# Antibody variants against a bacterial YCII-related domain

The antibody Fv covers a mostly helical surface of a bacterial YCII-related domain-containing protein, along with an adjoining loop and nearby strand residues. Along the helix, long charged side chains stand among small alanines and a glycine. Every structure and binding effect described here is computed, and none is an experimental measurement.

Target sequence: MAYFAVRYSYSDDPRLDEIRPEHRAFLGRLAESGSLQASGPYVDVKPASALLIFRADSADEVRSLLEDDPFQQHGLVAGIDVTEWNPVIGIFADQR

Starting design: VH: EVQLVESGAEVKKPGSSVKVSCKASGGSFSRDPLSWVRQAPGQGLEWMGRIVPLIDDIRYAQKFQGRVTITADESTSTAYMELSSLRSEDTAVYYCARTDVSIDDSALFYWGQGTTVTVSS VL: QSALTQPASVSGSLGQSVTISCTGTSSDVIFVDLLSWYQQHPGKAPNLMIYDGKRASGVSNRFSGSKSGNTASLTISGLQAEDEADYYCSSNTLGAHRVFGGGTKLTVL

Computed backbone of the complex, before any changes:
Amino acid sequence: MAYFAVRYSYSDDPRLDEIRPEHRAFLGRLAESGSLQASGPYVDVKPASALLIFRADSADEVRSLLEDDPFQQHGLVAGIDVTEWNPVIGIFADQR
Amino acid sequence: EVQLVESGAEVKKPGSSVKVSCKASGGSFSRDPLSWVRQAPGQGLEWMGRIVPLIDDIRYAQKFQGRVTITADESTSTAYMELSSLRSEDTAVYYCARTDVSIDDSALFYWGQGTTVTVSS
Amino acid sequence: QSALTQPASVSGSLGQSVTISCTGTSSDVIFVDLLSWYQQHPGKAPNLMIYDGKRASGVSNRFSGSKSGNTASLTISGLQAEDEADYYCSSNTLGAHRVFGGGTKLTVL
């Protein structure tokens, strides 16, 4: 198991507001199982984007988990950047 | 055939601690979130916290933060809940409950039989 | 006060249908899409009935779940005496927390 930082970029599309409740429920499922450790939007960034912190066996597993996101299924995701992240200091390092 | 078997009933004095165990058989102990839920006499269900044993990811309800400790021992497939500084209002039945991530990431599919904890002077 | 609101009690006659509601205070905090329903008979542990609108294994097709907006509903048709129990809704909230509704006592007349 390793940590992965994901930059999740959204399309500039008003359907984001319509689909966001389903998207948040999807992330809630991943948080309940522990795969998703943290999620939040970047403040005042264009285009809208978020940071997600995953705990998983590989970057490919993270990409596979995200395929079920309602935002992706509705064509609302403009980009996904998955990078292995090594938490050295802080609460994530303490949980290792 | 997932089963959850909890430890026996406890009678405790105010100010002491109680530690309830929940032994799991079947399913994926390490990957399946395990919750502790209590129910005071005549009252509803109250979520206390949950653990994902594989990654030691522990969440506590704010009400119990600082008094509850949830742990798991993967070698014995046993989870524990310890509640400290007991008061009479902690008298309740304490349940362990478990998801089955192969079916659904959230629902509590399996429940222990409940452990009665009585706090009296 | 629970963030999931249920009526304290409902009643119905044998063979009739009843619906139990469960309303969340905010979709940004409470994930009604993850809502599940539990039946509890006196002295017994809760038993999962409905998750994500699906019946759990072994649950009669007389039980069904639905949702609209921030409200989920459990419908029990063809009421039988053994349906008399307490019913709880539950869902996940922010931070991988969970909440239960206050519970609904079903009386079968």
């Amino acid at each position: 198991m390793a940590y992965f930082a994901v930059r999740y970029s959204y399309s500039d599309d008003p359907r984001l507001d319509e689909i966001r409740p389903e998207h948040r429920a999807f992330l809630g499922r991943l948080a309940e199982s522990g795969s998703l450790q943290a999620s939040g939007p970047y403040v005042d960034v264009k285009p809208a984007s978020a940071l997600l912190i995953f705990r998983a066996d590989s970057a490919d597993e993270v990409r596979s988990l995200l395929e079920d996101d309602p935002f992706q299924q509705h064509g609302l995701v403009a980009g996904i950047d998955v990078t292995e992240w090594n938490p050295v200091i802080g609460i994530f390092a303490d949980q290792r | 055939e997932v089963q959850l078997v909890e430890s026996g009933a406890e009678v405790k004095k105010p100010g002491s601690s109680v530690k309830v165990s929940c032994k799991a058989s079947g399913g994926s102990f390490s990957r399946d979130p395990l919750s502790w839920v209590r129910q005071a006499p005549g009252q509803g269900l109250e979520w206390m916290g949950r653990i994902v044993p594989l990654i030691d990811d522990i969440r506590y309800a704010q009400k119990f933060q600082g008094r509850v400790t949830i742990t798991a021992d993967e070698s014995t497939s046993t989870a524990y809940m310890e509640l400290s500084s007991l008061r009479s209002e902690d008298t309740a039945v304490y349940y362990c409950a478990r998801t089955d991530v192969s079916i659904d990431d959230s629902a509590l599919f399996y429940w222990g039989q409940g452990t009665t904890v009585t706090v009296s002077s | 006060q629970s963030a999931l609101t249920q009526p304290a009690s409902v009643s119905g006659s044998l063979g009739q249908s009843v619906t139990i509601s469960c309303t969340g205070t905010s979709s940004d905090v409470i994930f009604v899409d993850l809502l599940s329903w539990y039946q509890q008979h006196p002295g017994k542990a809760p038993n999962l009935m409905i998750y994500d609108g699906k019946r759990a294994s072994g649950v009669s097709n007389r039980f069904s779940g639905s949702k609209s907006g921030n409200t989920a509903s459990l419908t029990i048709s063809g009421l039988q005496a053994e349906d008399e129990a307490d019913y709880y809704c539950s869902s996940n909230t922010l931070g991988a927390h969970r909440v239960f509704g206050g519970g609904t006592k079903l009386t079968v007349l």

Numbering runs sequentially along each chain rather than following an antibody scheme. In the starting model, the light chain lies against the target helix from Arg24 to Glu32, while the heavy chain meets target Arg29, Ala31, Glu32, Gly34, Gln37 and Arg55. Each trial modifies the best design so far, called the reference, and is compared with it.

## 1. Heavy-chain Asp57 to Asn

Heavy-chain Asp57, in CDR-H2, hydrogen-bonds to target Gln37. With Asn here: probably a far worse binder.

The variant cannot be placed confidently on the target. Asn keeps the size of Asp but loses the charge and replaces an acceptor with a donor, so either property may matter. The reference stays.

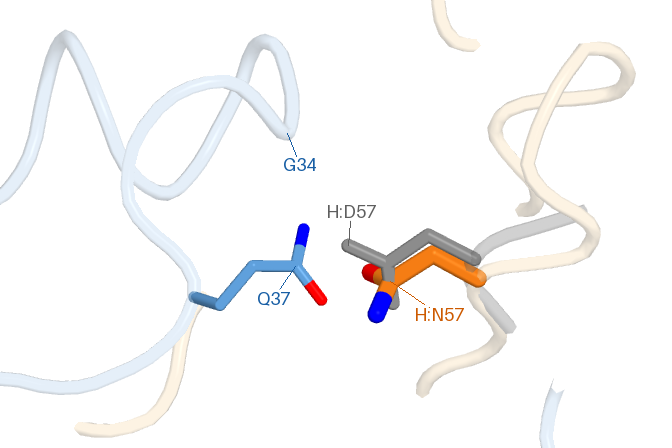
Heavy-chain Asp57 to Asn near target Gly34 and Gln37, with the old side chain gray, the new one orange and target residues blue. These views use one predicted model apiece and draw its polar contacts as dashes; the description keeps to bonds found in a majority of the models.

## 2. Light-chain Phe31 to Pro

In CDR-L1, light-chain Phe31 rests against target Arg24, Ala25 and Gly28. If Pro goes in, the reference is expected to remain the better binder.

No reliable bound arrangement emerges. Pro removes a broad aromatic surface and restricts the backbone, which may unsettle the loop. Phe31 is kept.

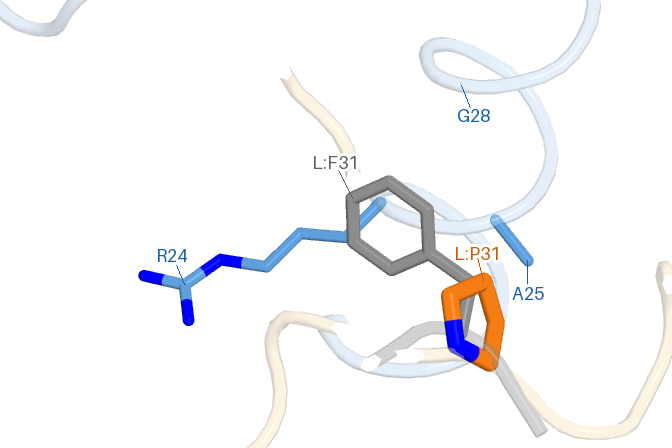
Light-chain Phe31 to Pro beside target Arg24, Ala25 and Gly28.

## 3. Light-chain Asp28 to Phe and Arg98 to Tyr

Light-chain Asp28 (CDR-L1) grazes target Arg24, and light-chain Arg98 (CDR-L3) grazes target Glu32. Against the reference, the aromatic replacements are predicted to give a much poorer binder.

The binding mode is uncertain. Each substitution removes a charge near an opposite target charge, a plausible cost, but this trial cannot separate their effects. Neither is retained.

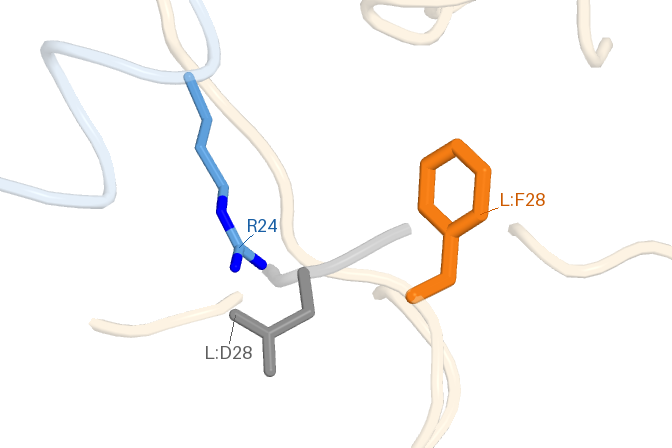
Light-chain Asp28 to Phe near target Arg24, with the variant overlaid on the reference pose.

## 4. Light-chain Arg98 to Ser

Light-chain Arg98, only just within reach of target Glu32, now changes alone. With Ser: probably a far worse binder.

The model gives no dependable placement. Arg98 stays, and it apparently matters more than its faint contact suggests, perhaps by offsetting the target's charge or supporting CDR-L3.

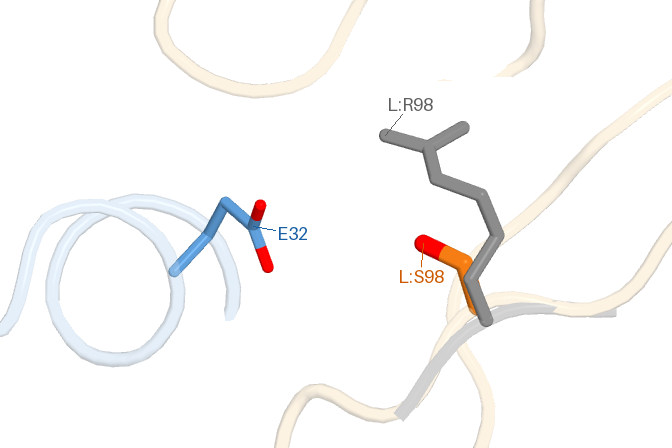
Light-chain Arg98 to Ser near target Glu32, with the variant overlaid on the reference pose.

## 5. Light-chain Phe31 to Asp

This substitution puts a short acid in place of the ring covering target Arg24, Ala25 and Gly28. If it goes ahead, the reference is predicted to be the better binder by far.

The complex is too uncertain to interpret. Since Pro also fares poorly, this loop position may prefer a large hydrophobic residue, even with a target arginine nearby. The reference is unchanged.

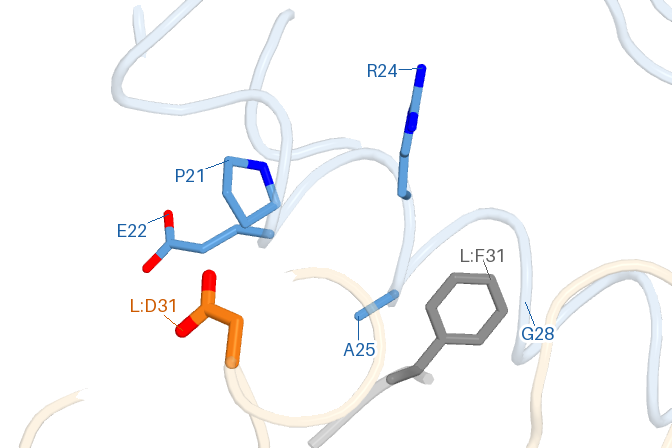
Light-chain Phe31 to Asp, overlaid on the reference pose, with target Pro21, Glu22, Arg24, Ala25 and Gly28.

## 6. Light-chain Asn92 to Leu

Light-chain Asn92, in CDR-L3, hydrogen-bonds to target Glu32. Against the reference, Leu is predicted to make a better binder.

Leu92 packs against that glutamate instead. Elsewhere, heavy-chain Ile55 reaches target Met1, and light-chain Val32 meets target Pro21 and Glu22. Heavy-chain Arg50 already pairs with the glutamate's charge, so covering its carbon stem may be worth more than another polar bond. This variant becomes the reference.

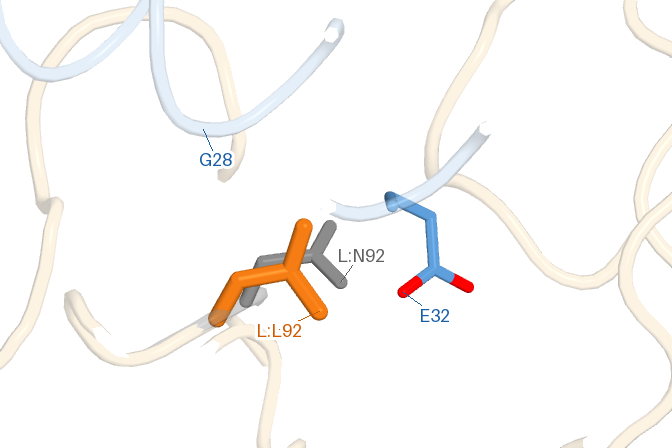
Light-chain Asn92 to Leu beside target Gly28 and Glu32.

## 7. Heavy-chain Asp57 to Met and light-chain Asp52 to Glu

Heavy-chain Asp57 bonds to target Gln37, while light-chain Asp52, in CDR-L2, has no consistent target contact. With Met and Glu together: probably a far worse binder.

No trustworthy pose results. Losing the heavy-chain carboxylate could suffice, as trial 1 suggests, but the light-chain contribution is unknown. Both substitutions are dropped.

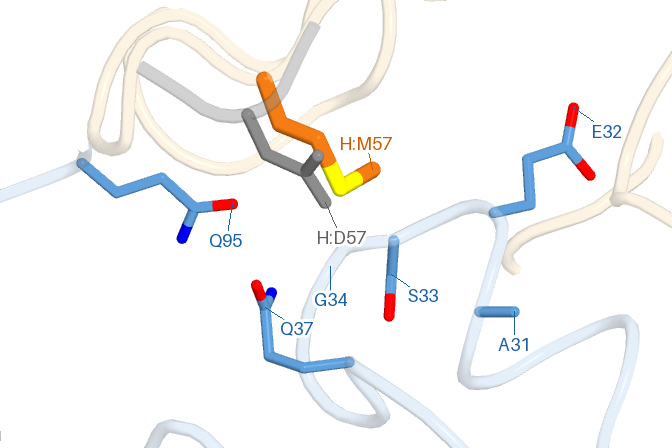
Heavy-chain Asp57 to Met with target Ala31 through Gly34, Gln37 and Gln95.

## 8. Light-chain Ala96 to Asn

Light-chain Ala96, in CDR-L3, sits against target Ala31. If Asn replaces it, the reference is expected to bind better than the variant.

Asn keeps that contact, but CDR-L1 rearranges: light-chain Phe31 gains packing on target Arg24, Ala25 and Gly28, while light-chain Ile30 and Val32 lose theirs on the helix. A larger, polar amide may suit the target's methyl group less well. Ala96 stays.

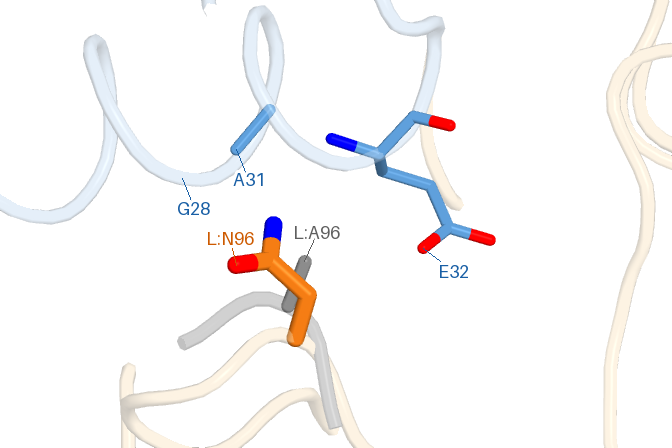
Light-chain Ala96 to Asn beside target Gly28, Ala31 and Glu32.

## 9. Light-chain Ile30 to His

Light-chain Ile30, in CDR-L1, contacts target Ala25. Against the reference, His is predicted to leave binding about unchanged.

His only brushes target Pro21, and light-chain Val32 loses target Pro21 and Glu22. The lost packing therefore seems to contribute little in this loop arrangement. The reference keeps Ile30.

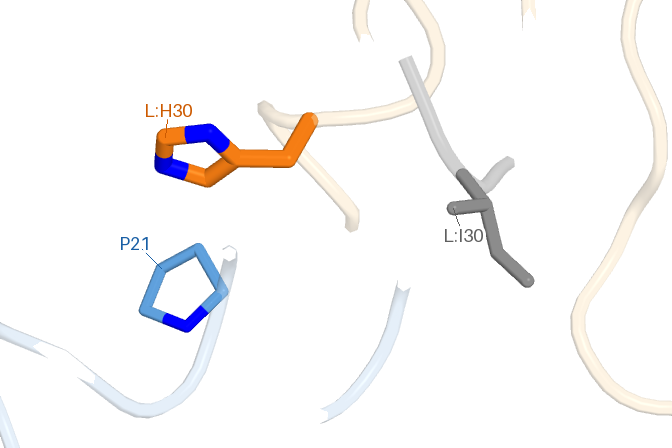
Light-chain Ile30 to His near target Pro21, with the earlier binder overlaid on the new pose.

## 10. Heavy-chain Asp57 to Val

A branched hydrocarbon replaces the hydrogen-bond partner of target Gln37. With Val: probably a far worse binder.

Its position on the target is unresolved. Asn, Met and Val all lack the carboxylate, which points to a need for that group here. Asp57 remains.

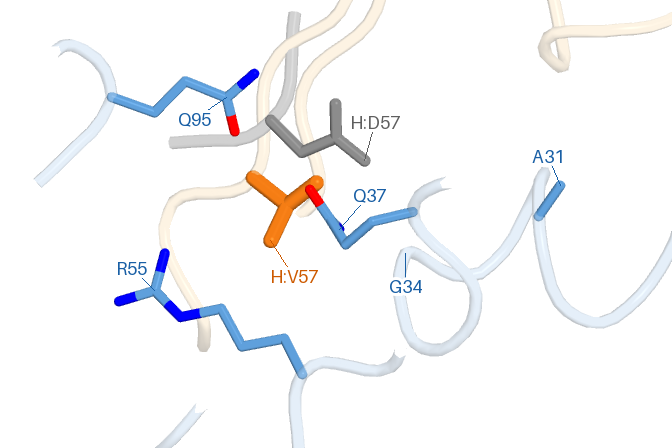
Heavy-chain Asp57 to Val with target Ala31, Gly34, Gln37, Arg55 and Gln95.

## 11. Heavy-chain Ile55 to Tyr

Heavy-chain Ile55, in CDR-H2, touches target Met1, Gly34 and Arg55, with a backbone hydrogen bond to that arginine. If Tyr goes in, the reference is predicted to be outperformed.

Tyr preserves these interactions and adds target Ser35, so its ring probably covers the target loop more fully. CDR-L1 also shifts: light-chain Asp28 gains a backbone hydrogen bond to target Arg24, light-chain Phe31 meets target Arg24 and Ala25, and light-chain Ile30 and Val32 disengage. Tyr55 is carried forward.

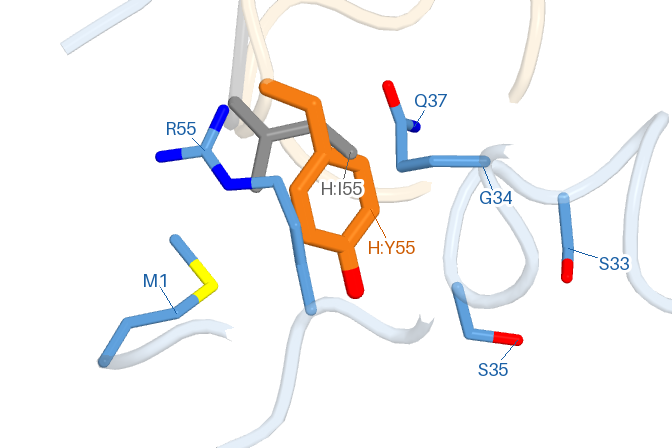
Heavy-chain Ile55 to Tyr with target Met1, Ser33, Gly34, Ser35, Gln37 and Arg55.

## 12. Heavy-chain Arg50 to His

Heavy-chain Arg50, in CDR-H2, forms a salt bridge with target Glu32 and hydrogen-bonds to the backbone of target Ala31 and Glu32. With His: probably a far worse binder.

His merely rests against the glutamate, likely too short and too weakly charged to do more. Among other shifts, heavy-chain Arg59 bonds to the target Ala31 backbone and light-chain Arg98 pairs with target Glu32, apparently without making up the loss. Arg50 is kept.

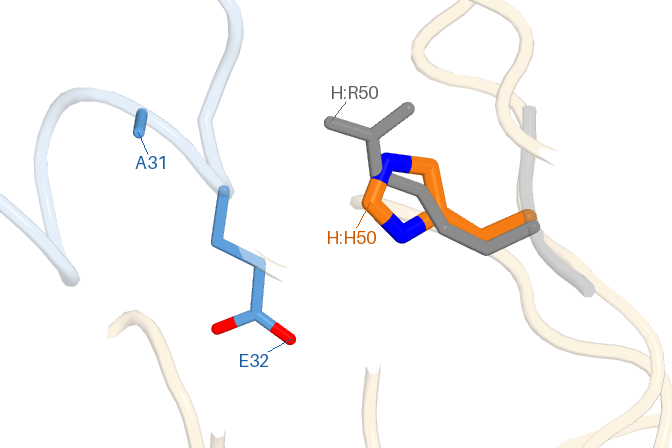
Heavy-chain Arg50 to His beside target Ala31 and Glu32.

## 13. Heavy-chain Leu108 to Phe and light-chain Val32 to Asp

Neither heavy-chain Leu108 (CDR-H3) nor light-chain Val32 (CDR-L1) holds a stable target contact at this point. Against the reference, the pair of substitutions is predicted to give a much poorer binder.

The new residues also stay off the target. Light-chain Asp28 and Phe31 lose their helix contacts, while light-chain Ile30 regains target Ala25. Direct contacts do not explain so large a loss; altered loop shape is possible, but neither substitution can be singled out. Both are discarded.

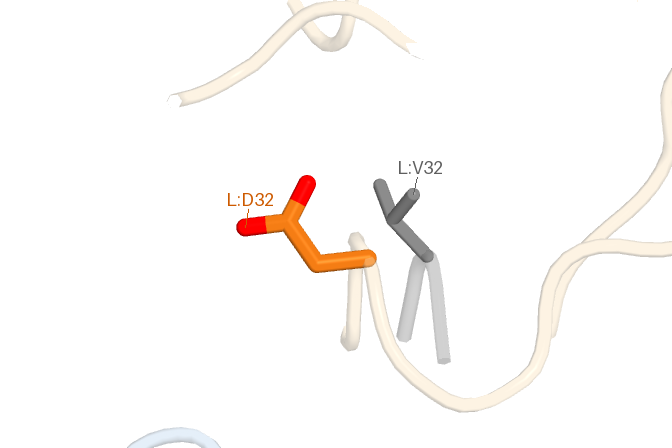
Light-chain Val32 to Asp, with no target residue close enough to be drawn.

## 14. Light-chain Ile30 to Met and Asp33 to Leu

In CDR-L1, light-chain Ile30 has no persistent target contact, and light-chain Asp33 skims target Glu22 and Ala25. If both substitutions go ahead, the variant is expected to outperform the reference.

Met30 lies against target Arg24 and Ala25. Leu33 covers target Pro21, Glu22 and Ala25 and makes a backbone hydrogen bond to target Arg29. Light-chain Asp28 trades its backbone bond for a salt bridge with target Arg24, light-chain Val29 reaches target Pro21, and light-chain Phe31 withdraws. Heavy-chain Arg50 adds packing on target Glu32.

Better hydrophobic coverage and removal of an acid near target Glu22 may both help, though the credit cannot be divided. The pair enters the reference.

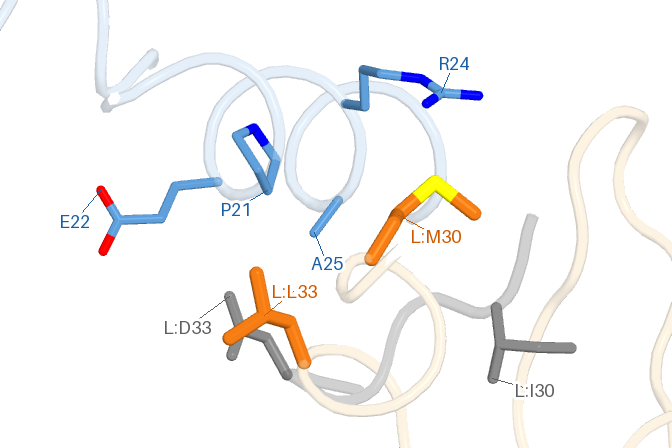
Light-chain Ile30 to Met and Asp33 to Leu with target Pro21, Glu22, Arg24 and Ala25.

## 15. Light-chain Leu92 to Asn

Light-chain Leu92 packs against target Glu32, and this substitution restores the starting residue. Against the reference, Asn is predicted to leave a much poorer binder.

Asn touches and hydrogen-bonds to the glutamate, but heavy-chain Pro33 and Arg50 stop packing there, and heavy-chain Asp104 loses its salt bridge with target Arg29. New contacts with target Ser33 and Arg24 apparently fail to compensate. Together with trial 6, this suggests that Leu helps seat the wider interface. Leu92 stays.

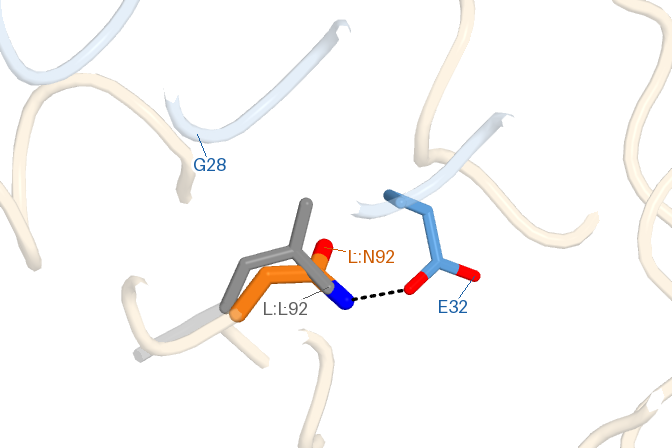
Light-chain Leu92 to Asn beside target Gly28 and Glu32.

## The resulting design

The best design combines heavy-chain Tyr55 with light-chain Met30, Leu33 and Leu92. It is predicted to bind far better than the start, and its interface is modelled with confidence.

Final design: VH: EVQLVESGAEVKKPGSSVKVSCKASGGSFSRDPLSWVRQAPGQGLEWMGRIVPLYDDIRYAQKFQGRVTITADESTSTAYMELSSLRSEDTAVYYCARTDVSIDDSALFYWGQGTTVTVSS VL: QSALTQPASVSGSLGQSVTISCTGTSSDVMFVLLLSWYQQHPGKAPNLMIYDGKRASGVSNRFSGSKSGNTASLTISGLQAEDEADYYCSSLTLGAHRVFGGGTKLTVL

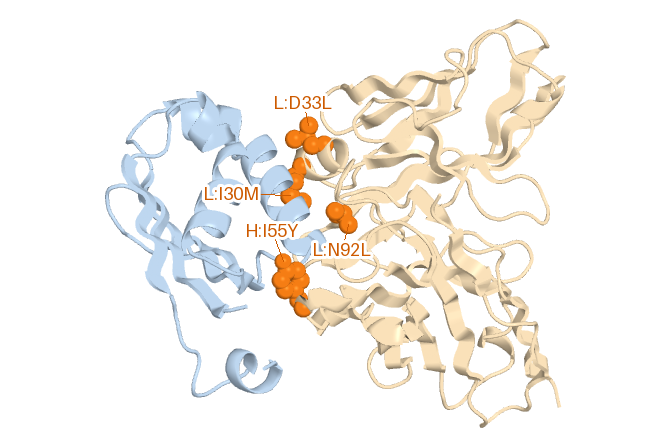
The whole final complex, with the target pale blue, the binder pale orange and side chains that differ from the start as orange spheres.

## What this target wants from a binder

Around target Glu32, the predictions favor a long positive side chain, heavy-chain Arg50, together with a hydrophobic neighbor, light-chain Leu92. Beyond the helix, they favor a carboxylate at heavy-chain 57 for target Gln37 and a broad aromatic at heavy-chain 55 over target Gly34 and Ser35.

Along target Pro21 to Ala25, they favor hydrophobic light-chain Met30 and Leu33, tested only as a pair, while target Ala31 suits the small light-chain Ala96. In the final model, acids meet the helix's arginines: light-chain Asp28 at target Arg24, and heavy-chain Asp104 and light-chain Asp52 at target Arg29.

The predictions disfavor removing the charge of heavy-chain Arg50, heavy-chain Asp57 or light-chain Arg98, placing Asn at light-chain 92 or 96, and putting Pro or Asp at light-chain 31. They also caution that a residue with little direct contact may still be important, and that a hydrogen bond can be worth less than good packing.